# An antibody interface on a CopY family regulator

Target sequence: MADRTTGGAGHSRRRGRGALEAEMLGALRQASTPATVGWVQERLGGDLAYTTVMTILTRLHAKGAVVRERVGQSFQWTLISRGAP

Starting antibody Fv: VH: QVQLQQPGTELVNPGASLKMSCKTSGYTFTDYEMHWVKQTPGQGLEWIGAIIPMEGRASYSQKFKGKATLTTDTSSSTAYMQLSSLTSEDSAVYYCARKGSSGFGYWGQGTSVTVSS VL: QIVLTQSPSSLAVSVGEKVTLSCKSSQSLFDSILNKNRLAWYQQKSGRSPKLLLHWASTRASGVPDRFTGSGSGTDFTLTISSVKAEDLAVYYCQQSAGTPRTFGGGTKLEIK

The two are predicted to dock like this:
Amino acid sequence: MADRTTGGAGHSRRRGRGALEAEMLGALRQASTPATVGWVQERLGGDLAYTTVMTILTRLHAKGAVVRERVGQSFQWTLISRGAP
Amino acid sequence: QVQLQQPGTELVNPGASLKMSCKTSGYTFTDYEMHWVKQTPGQGLEWIGAIIPMEGRASYSQKFKGKATLTTDTSSSTAYMQLSSLTSEDSAVYYCARKGSSGFGYWGQGTSVTVSS
Amino acid sequence: QIVLTQSPSSLAVSVGEKVTLSCKSSQSLFDSILNKNRLAWYQQKSGRSPKLLLHWASTRASGVPDRFTGSGSGTDFTLTISSVKAEDLAVYYCQQSAGTPRTFGGGTKLEIK
């Protein structure tokens, strides 16, 4: 299979966006501390690009599923684990 | 095609520091973390640490904290490892490796480091 | 840290024979979120860098021949070469990514009689 960065059309060789979101949420649910994009990328494995993980986390943030905090040069991400105050 | 290029051999004196390079091509450097691995006949393969170019931060095996320092230069798509206070126990082959899937799918050819007085 | 124990440490076989290499982990490598085992296998020929053969315990990397298969789960894993070729002379390493630091087994040296 060709590198993900070359493909315009992804097929069965890549996880779908919804499956990746579910895996990311599952990973974040088990994280005991806020997670970096790199941590999520490492945990999920596959040939996932950093920017792909960032894009999905950013979408989850826009949906209200996660919060983010800037720590130095990177963001840390956590699930919203309880109802809003 | 993905390539990781490392210098072949480095001869250094005890007590010195050595900064070795891993020049990459064939992929978007900032999208993947770079790992470093030490290989010796007596201890086999040992994971040293990893660096994520977009974040600029590195993580290290406890054994290599204080010994290894990982950096990158994104403008040249190059990863670096510096080894400090060299001793004969640092003589080894050092690989850079890019993560692919759950393993290391791409490896440099390795830098053979010999520390002698 | 997670210790990986490979056996045998070396073996010699004839071309065409079936080979089974063992990797045992001190802790489970199963990832319940991904429903996969975080184990990889590498082949290293003399003077060369390691080459990824298998990841997720049983998934072949691109370009790896069908004669290489991986099996096992949890703590016990096996690399099988169904019909050894002369070019398979190498040291084979397992590697886990379930814990930090990542660790490798001590390797199995495969020789051809």

The target is a CopY family transcriptional regulator from an unclassified Streptomyces, and this sequence may be one domain of it. The site runs from a helix carrying target E23 to Q30, through a helix carrying G38 to L44 and the G45 to A49 loop, to Y50 and T51, with S74 on a nearby strand. The heavy chain mainly covers the stretch from target G38 to T51, while the light chain faces the first helix and E42 to L44.

Every structure and every shift in binding described here is computed, and none has been checked by experiment. Residues are numbered sequentially along each chain, without a standard antibody scheme. Each mutant is made from, and compared with, the best design so far, called the incumbent.

## CDR-H3 and CDR-L1

The first mutant changes heavy-chain G to A at position 103, and predicted affinity decreases. Neither residue makes steady contact with the target. Heavy-chain R98 loses its salt bridge to target D47 and light-chain R38 stops resting against target R43, although heavy-chain K99 gains a salt bridge to target E42. The added methyl group may act indirectly, by altering the shape of CDR-H3. The starting design remains the incumbent.

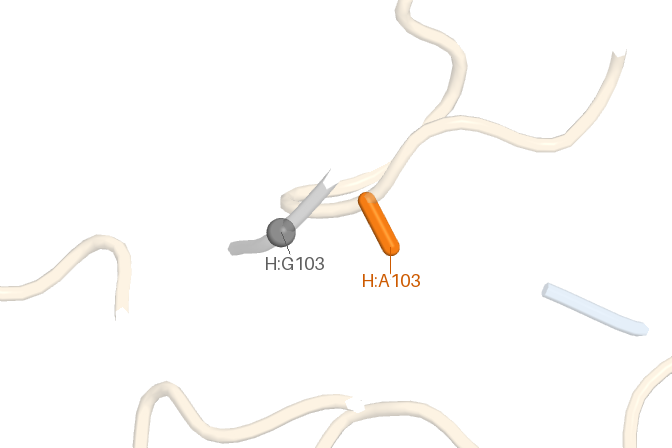
Heavy-chain G to A at position 103, with no target residue near enough to draw; close-ups show old side chains in gray, new ones in orange and target residues in blue. Throughout, dashed lines are the polar contacts of just the one model drawn; the discussion ignores those that don't recur across predictions.

Heavy-chain S to G at position 102, together with light-chain S to N at position 32, gives a mutant predicted to bind more tightly. The serines only graze target G46 and Q30, respectively. Heavy-chain G102 now forms a backbone hydrogen bond with target G45, and the longer amide of light-chain N32 bonds to target Q30. Heavy-chain K99 also engages target E42 and G45, while heavy-chain Y32 loses its hold on target D47 and L48. Glycine's flexibility and asparagine's reach could each help, and both are carried forward.

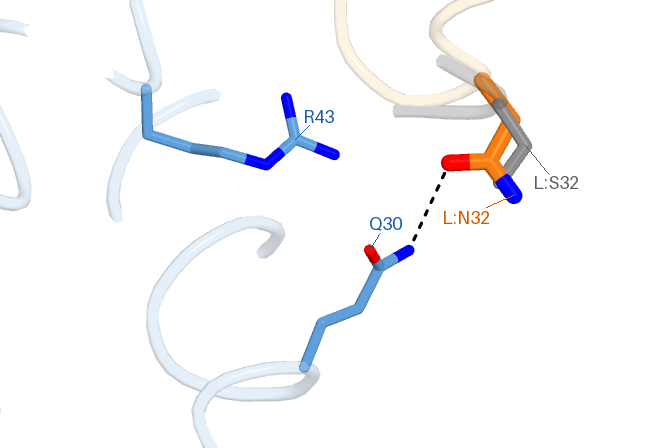
Light-chain S to N at position 32, with target Q30 and R43.

With heavy-chain S to V at position 101 and light-chain L to H at position 34, the antibody is far less likely to bind, by the model. In the incumbent, the serine hydrogen-bonds to target D47 and the leucine lies against target L44. Valine lacks the hydroxyl, and histidine brings a polar ring to a hydrophobic contact. Either could be costly, but the mutant cannot be placed reliably on the target, so its contacts are unknown. Both replacements are dropped.

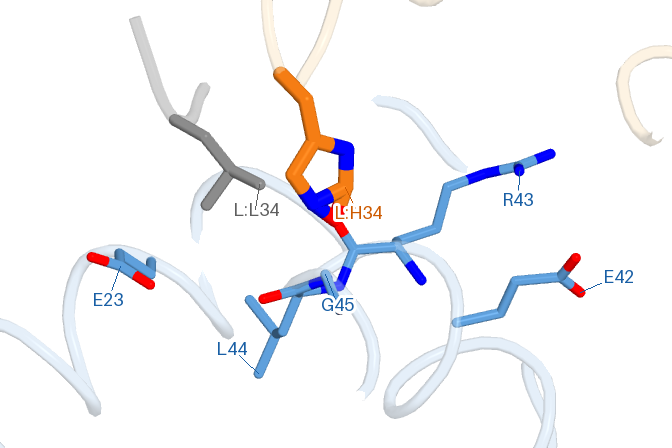
Light-chain L to H at position 34, with target E23 and E42 to G45.

## CDR-H1 and the target helices

The next mutant combines heavy-chain Y to G at position 32 with light-chain L to M at position 34, and scores below the incumbent in predicted binding. Methionine still meets target L44 and also reaches E23. Glycine, however, gives up the tyrosine's contact with target A49 and only brushes Q41, and neighboring heavy-chain D31 loses hydrogen bonds to target Y50 and T51. The ring may help seat CDR-H1, though the pairing leaves that unproven. Neither replacement is kept.

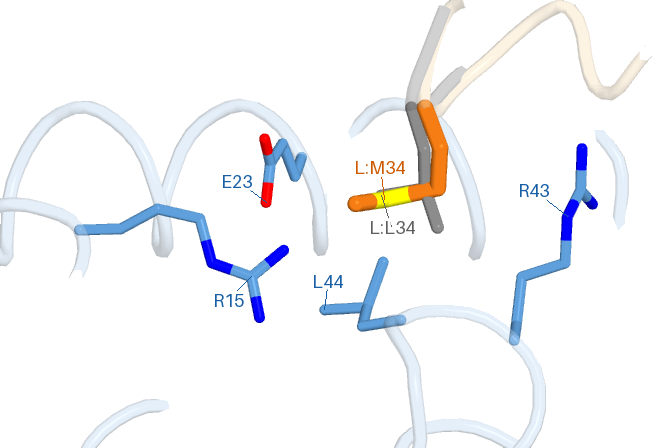
Light-chain L to M at position 34, with the old binder laid onto the new pose and target R15, E23, R43 and L44 drawn.

Predicted affinity increases with heavy-chain E to Q at position 33. The glutamate sits close to target E42, one negative charge beside another. Glutamine is about the same size but neutral, and it hydrogen-bonds to target Q41 and the backbone of G38. Unlike glutamate, its amide can donate hydrogen bonds, so the gain plausibly comes from exchanging repulsion for polar pairing. This mutant becomes the incumbent.

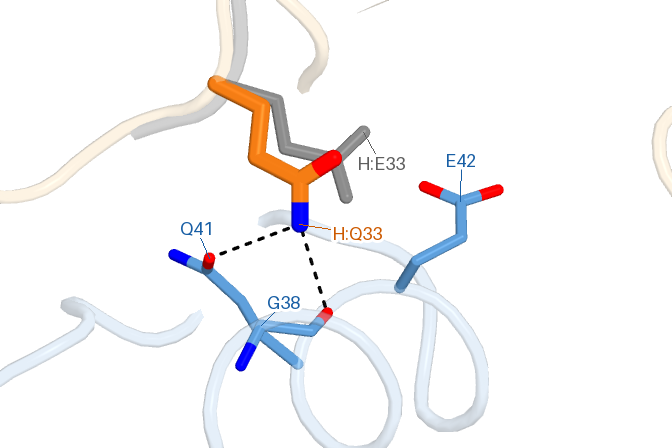
Heavy-chain E to Q at position 33, with the old binder laid onto the new pose and target G38, Q41 and E42 drawn.

## CDR-L1 and the rim of the interface

Light-chain I to L at position 33 leaves predicted affinity about the same. Isoleucine spreads across target E23, G26, A27, Q30 and R43, whereas leucine keeps G26, A27 and R43. This patch seems tolerant of a differently branched hydrophobic side chain. The incumbent stays.

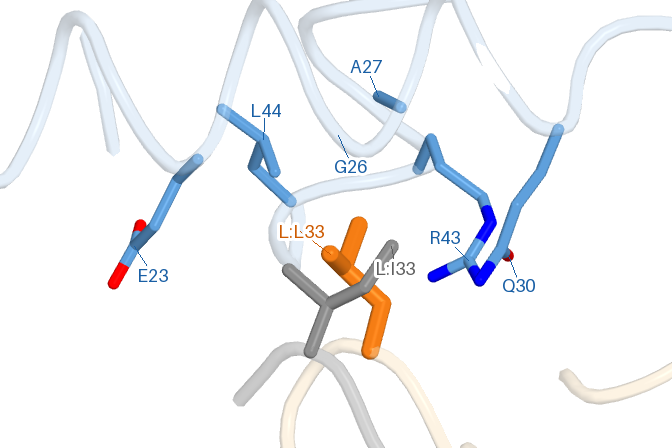
Light-chain I to L at position 33, with target E23, G26, A27, Q30, R43 and L44.

Heavy-chain G to E at position 105 scores level with the incumbent in predicted binding. Neither residue holds a steady target contact, so the new charge has no evident partner. Heavy-chain Y32 slips off target D47 at no apparent cost, and the replacement is set aside.

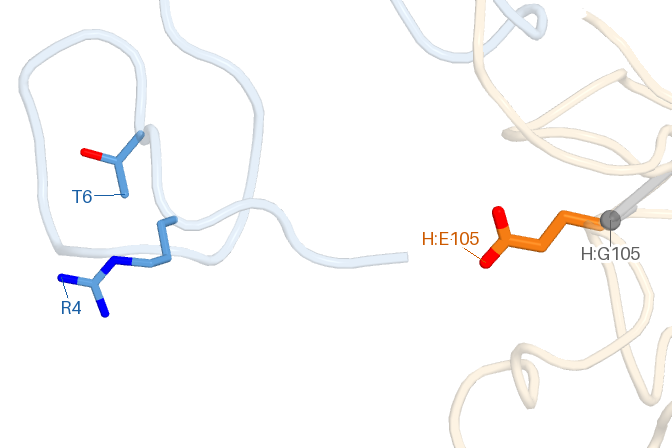
Heavy-chain G to E at position 105, with target R4 and T6.

A mutant carrying heavy-chain T to L at position 28 and light-chain I to N at position 33 is predicted to bind about as tightly as the incumbent. The heavy-chain position has no lasting contact in either form. The asparagine gives up most of isoleucine's packing but still touches target G26 and bonds to the backbone of E23. Light-chain D31 takes over from light-chain N32 in bonding to target Q30, and light-chain A98 bonds to target R43, while CDR-H3 loses some contacts. Gains and losses appear to balance, and neither replacement is retained.

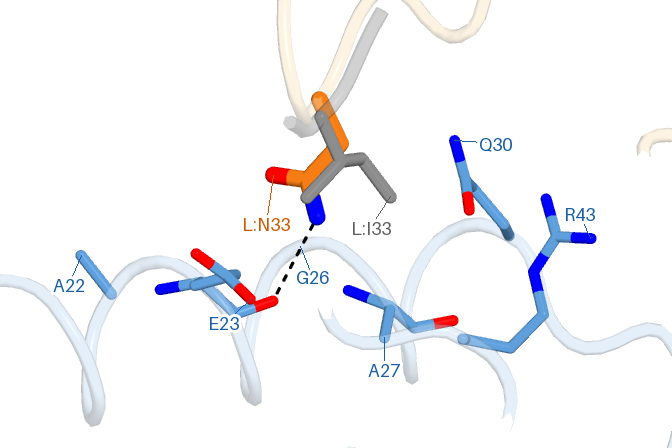
Light-chain I to N at position 33, with target A22, E23, G26, A27, Q30 and R43.

Changing light-chain D to S at position 31 makes little difference to predicted affinity. The aspartate's salt bridge to target R43 disappears, and serine finds no regular partner. The antibody shifts, light-chain R38 settles against target R43, and CDR-H3 rearranges its bonds to the target's G45 to D47 loop. These adjustments may compensate, or the bridge may contribute little. The incumbent keeps its aspartate.

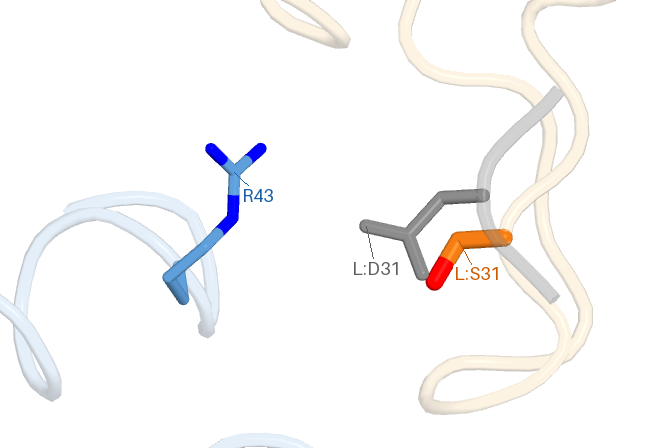
Light-chain D to S at position 31, with target R43.

## CDR-H1, CDR-H3 and CDR-L2

Heavy-chain D to K at position 31, paired with light-chain S to I at position 62, is predicted to bind more weakly. The aspartate side chain hydrogen-bonds to target T51 and to the backbone at Y50 and T51. Lysine preserves the bonds made by its own backbone, and the contact with target A49, but loses those side-chain bonds. Backbone NH groups at the start of a helix suit an acceptor such as aspartate. Since the light-chain position has no steady contact before or after, the lysine is the likelier cause. Both are discarded.

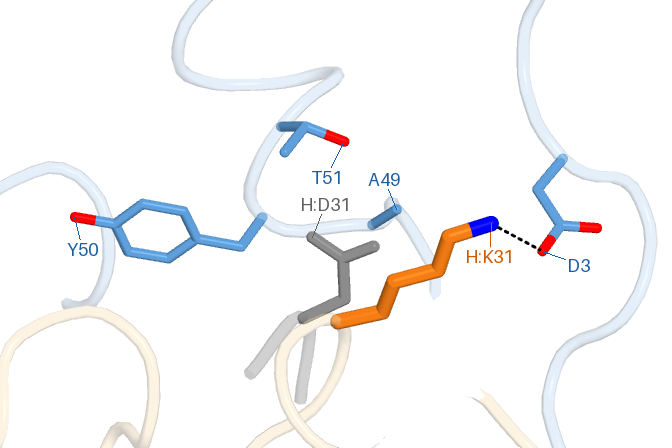
Heavy-chain D to K at position 31, with target D3, A49, Y50 and T51.

Predicted affinity decreases sharply with heavy-chain Q to K at position 33 and heavy-chain S to K at position 101. Heavy-chain K33 forms a salt bridge with target E42 but forfeits glutamine's hydrogen bonds to target G38 and Q41. Heavy-chain K101 only skims target G46 and D47, where serine sat against D47. The pose moves, and heavy-chain K99 loses its own bridge to target E42, so the new bridge may merely displace an existing one. The two lysines' effects cannot be separated, and the incumbent stands.

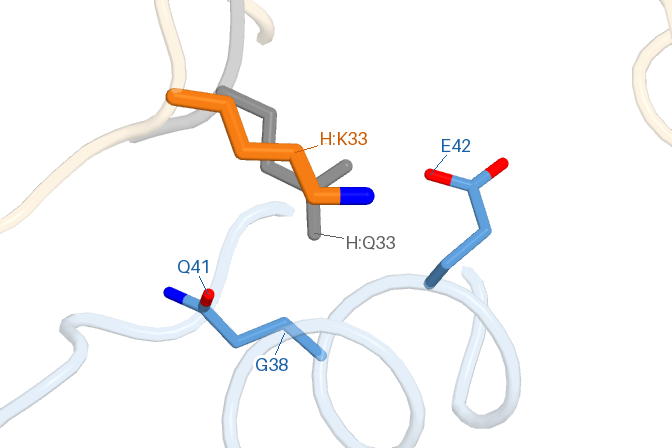
Heavy-chain Q to K at position 33, with target G38, Q41 and E42.

Light-chain A to D at position 61 leaves the antibody about as likely to bind, by the model. This CDR-L2 position makes no steady contact with either side chain. Heavy-chain S101 loses its packing against target D47 without evident penalty, and the replacement is not adopted.

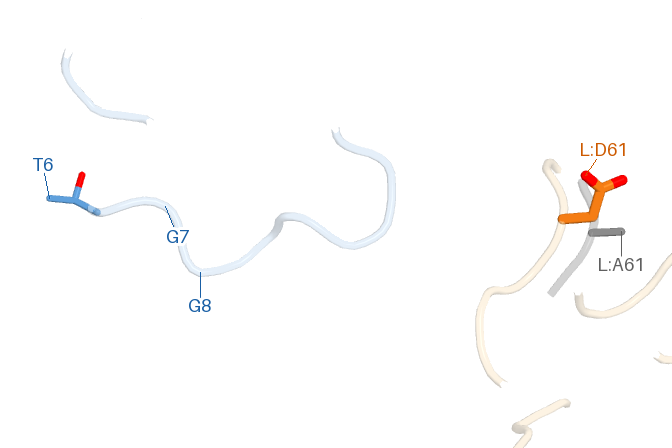
Light-chain A to D at position 61, with target T6, G7 and G8.

## CDR-H2 and target Y50

Heavy-chain I to V at position 52, combined with heavy-chain G to A at position 103, scores above the incumbent in predicted binding. The smaller valine touches target G38 and Y50 just as isoleucine does, and the alanine again has no steady contact. Heavy-chain S101 and G102 now bond through their backbones to target D47, in place of earlier contacts with D47 and G45. The same alanine lowers predicted affinity on its own in the starting design, so its effect may depend on its surroundings, now including heavy-chain G102, or the valine may outweigh it. Both replacements enter the incumbent.

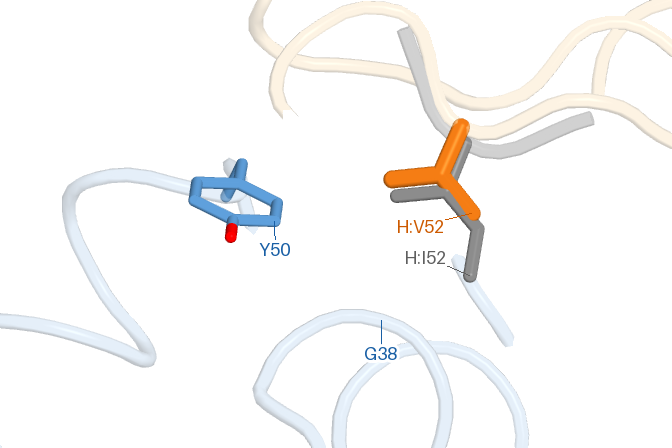
Heavy-chain I to V at position 52, with target G38 and Y50.

The mutant with heavy-chain E to L at position 55 and heavy-chain R to K at position 57 is less likely to bind, by the model. Glutamate hydrogen-bonds to target Y50 and the backbone of G38. Leucine lies against target Y50 and S74 but can make neither bond. At position 57, both basic residues only brush the target. Heavy-chain K99 also loses its bridge to target E42, although heavy-chain H35 gains a bond there. Hydrophobic contact seems a poor substitute for the glutamate's bonds, and the pair is dropped.

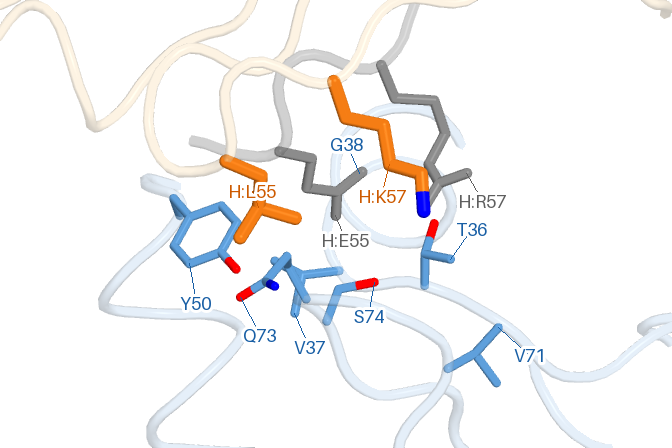
Heavy-chain E to L at position 55 and R to K at position 57, with nearby target residues including G38, Y50 and S74.

Heavy-chain E to D at position 55, alongside light-chain R to E at position 38, is predicted to bind much more weakly. Aspartate keeps the charge but is one carbon shorter, and it loses the bonds to target G38 and Y50. The light-chain arginine, despite lying near positively charged target R43, donates hydrogen bonds to the backbone of target E42 and R43. Glutamate cannot do this and scarcely reaches R43. Either loss could matter, and neither replacement is kept.

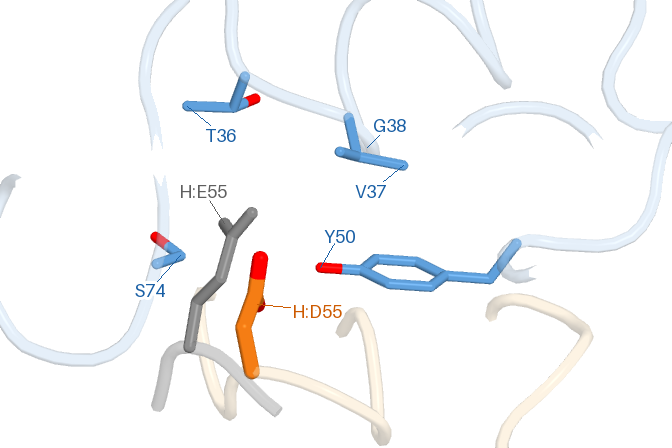
Heavy-chain E to D at position 55, with target T36, V37, G38, Y50 and S74.

## The whole interface

Best design overall: VH: QVQLQQPGTELVNPGASLKMSCKTSGYTFTDYQMHWVKQTPGQGLEWIGAIVPMEGRASYSQKFKGKATLTTDTSSSTAYMQLSSLTSEDSAVYYCARKGSGAFGYWGQGTSVTVSS VL: QIVLTQSPSSLAVSVGEKVTLSCKSSQSLFDNILNKNRLAWYQQKSGRSPKLLLHWASTRASGVPDRFTGSGSGTDFTLTISSVKAEDLAVYYCQQSAGTPRTFGGGTKLEIK

This design carries heavy-chain Q33, V52, G102 and A103, plus light-chain N32. It is predicted to bind far more tightly than the starting antibody, and its interface is modelled with confidence.

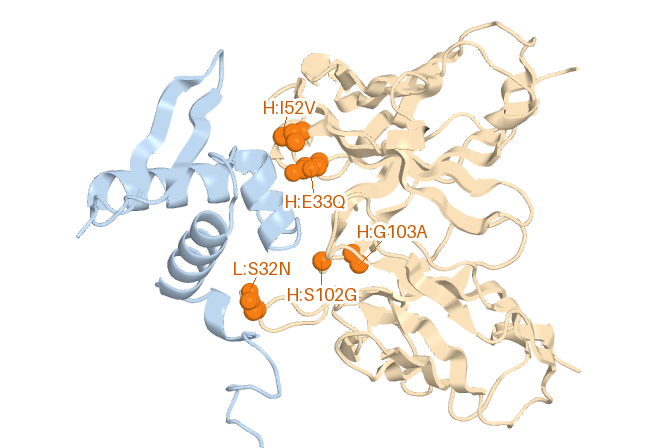
The final complex, with the target in pale blue, the antibody in pale orange and side chains that differ from the start as orange spheres.

The predictions favor well-placed hydrogen bonds around target G38, Q41, Y50 and T51. The clearest case, isolated by a single replacement, is a neutral amide at heavy-chain position 33. Paired replacements also point toward aspartate at heavy-chain 31, the full reach of glutamate at heavy-chain 55, and an aromatic ring at heavy-chain 32 against target A49. Hydrophobic heavy-chain V52 and M54 cover target Y50.

In the best model, target E42 is already served by heavy-chain K99 and light-chain R102, and the G45 to D47 loop pairs with the CDR-H3 backbone at small residues, heavy-chain S101 and G102. On the light chain, the predictions favor keeping arginine at 38 as a donor to the target backbone, leucine at 34 against target L44, and asparagine at 32 facing target Q30. Light-chain positions 31 and 33 are more forgiving, and replacements made only at outlying positions bring no predicted gain.

The predictions argue against an acid at heavy-chain 33 and, less certainly, against larger side chains at heavy-chain 101. They also discourage trading established hydrogen bonds for an opposite charge, even one that looks complementary to the target.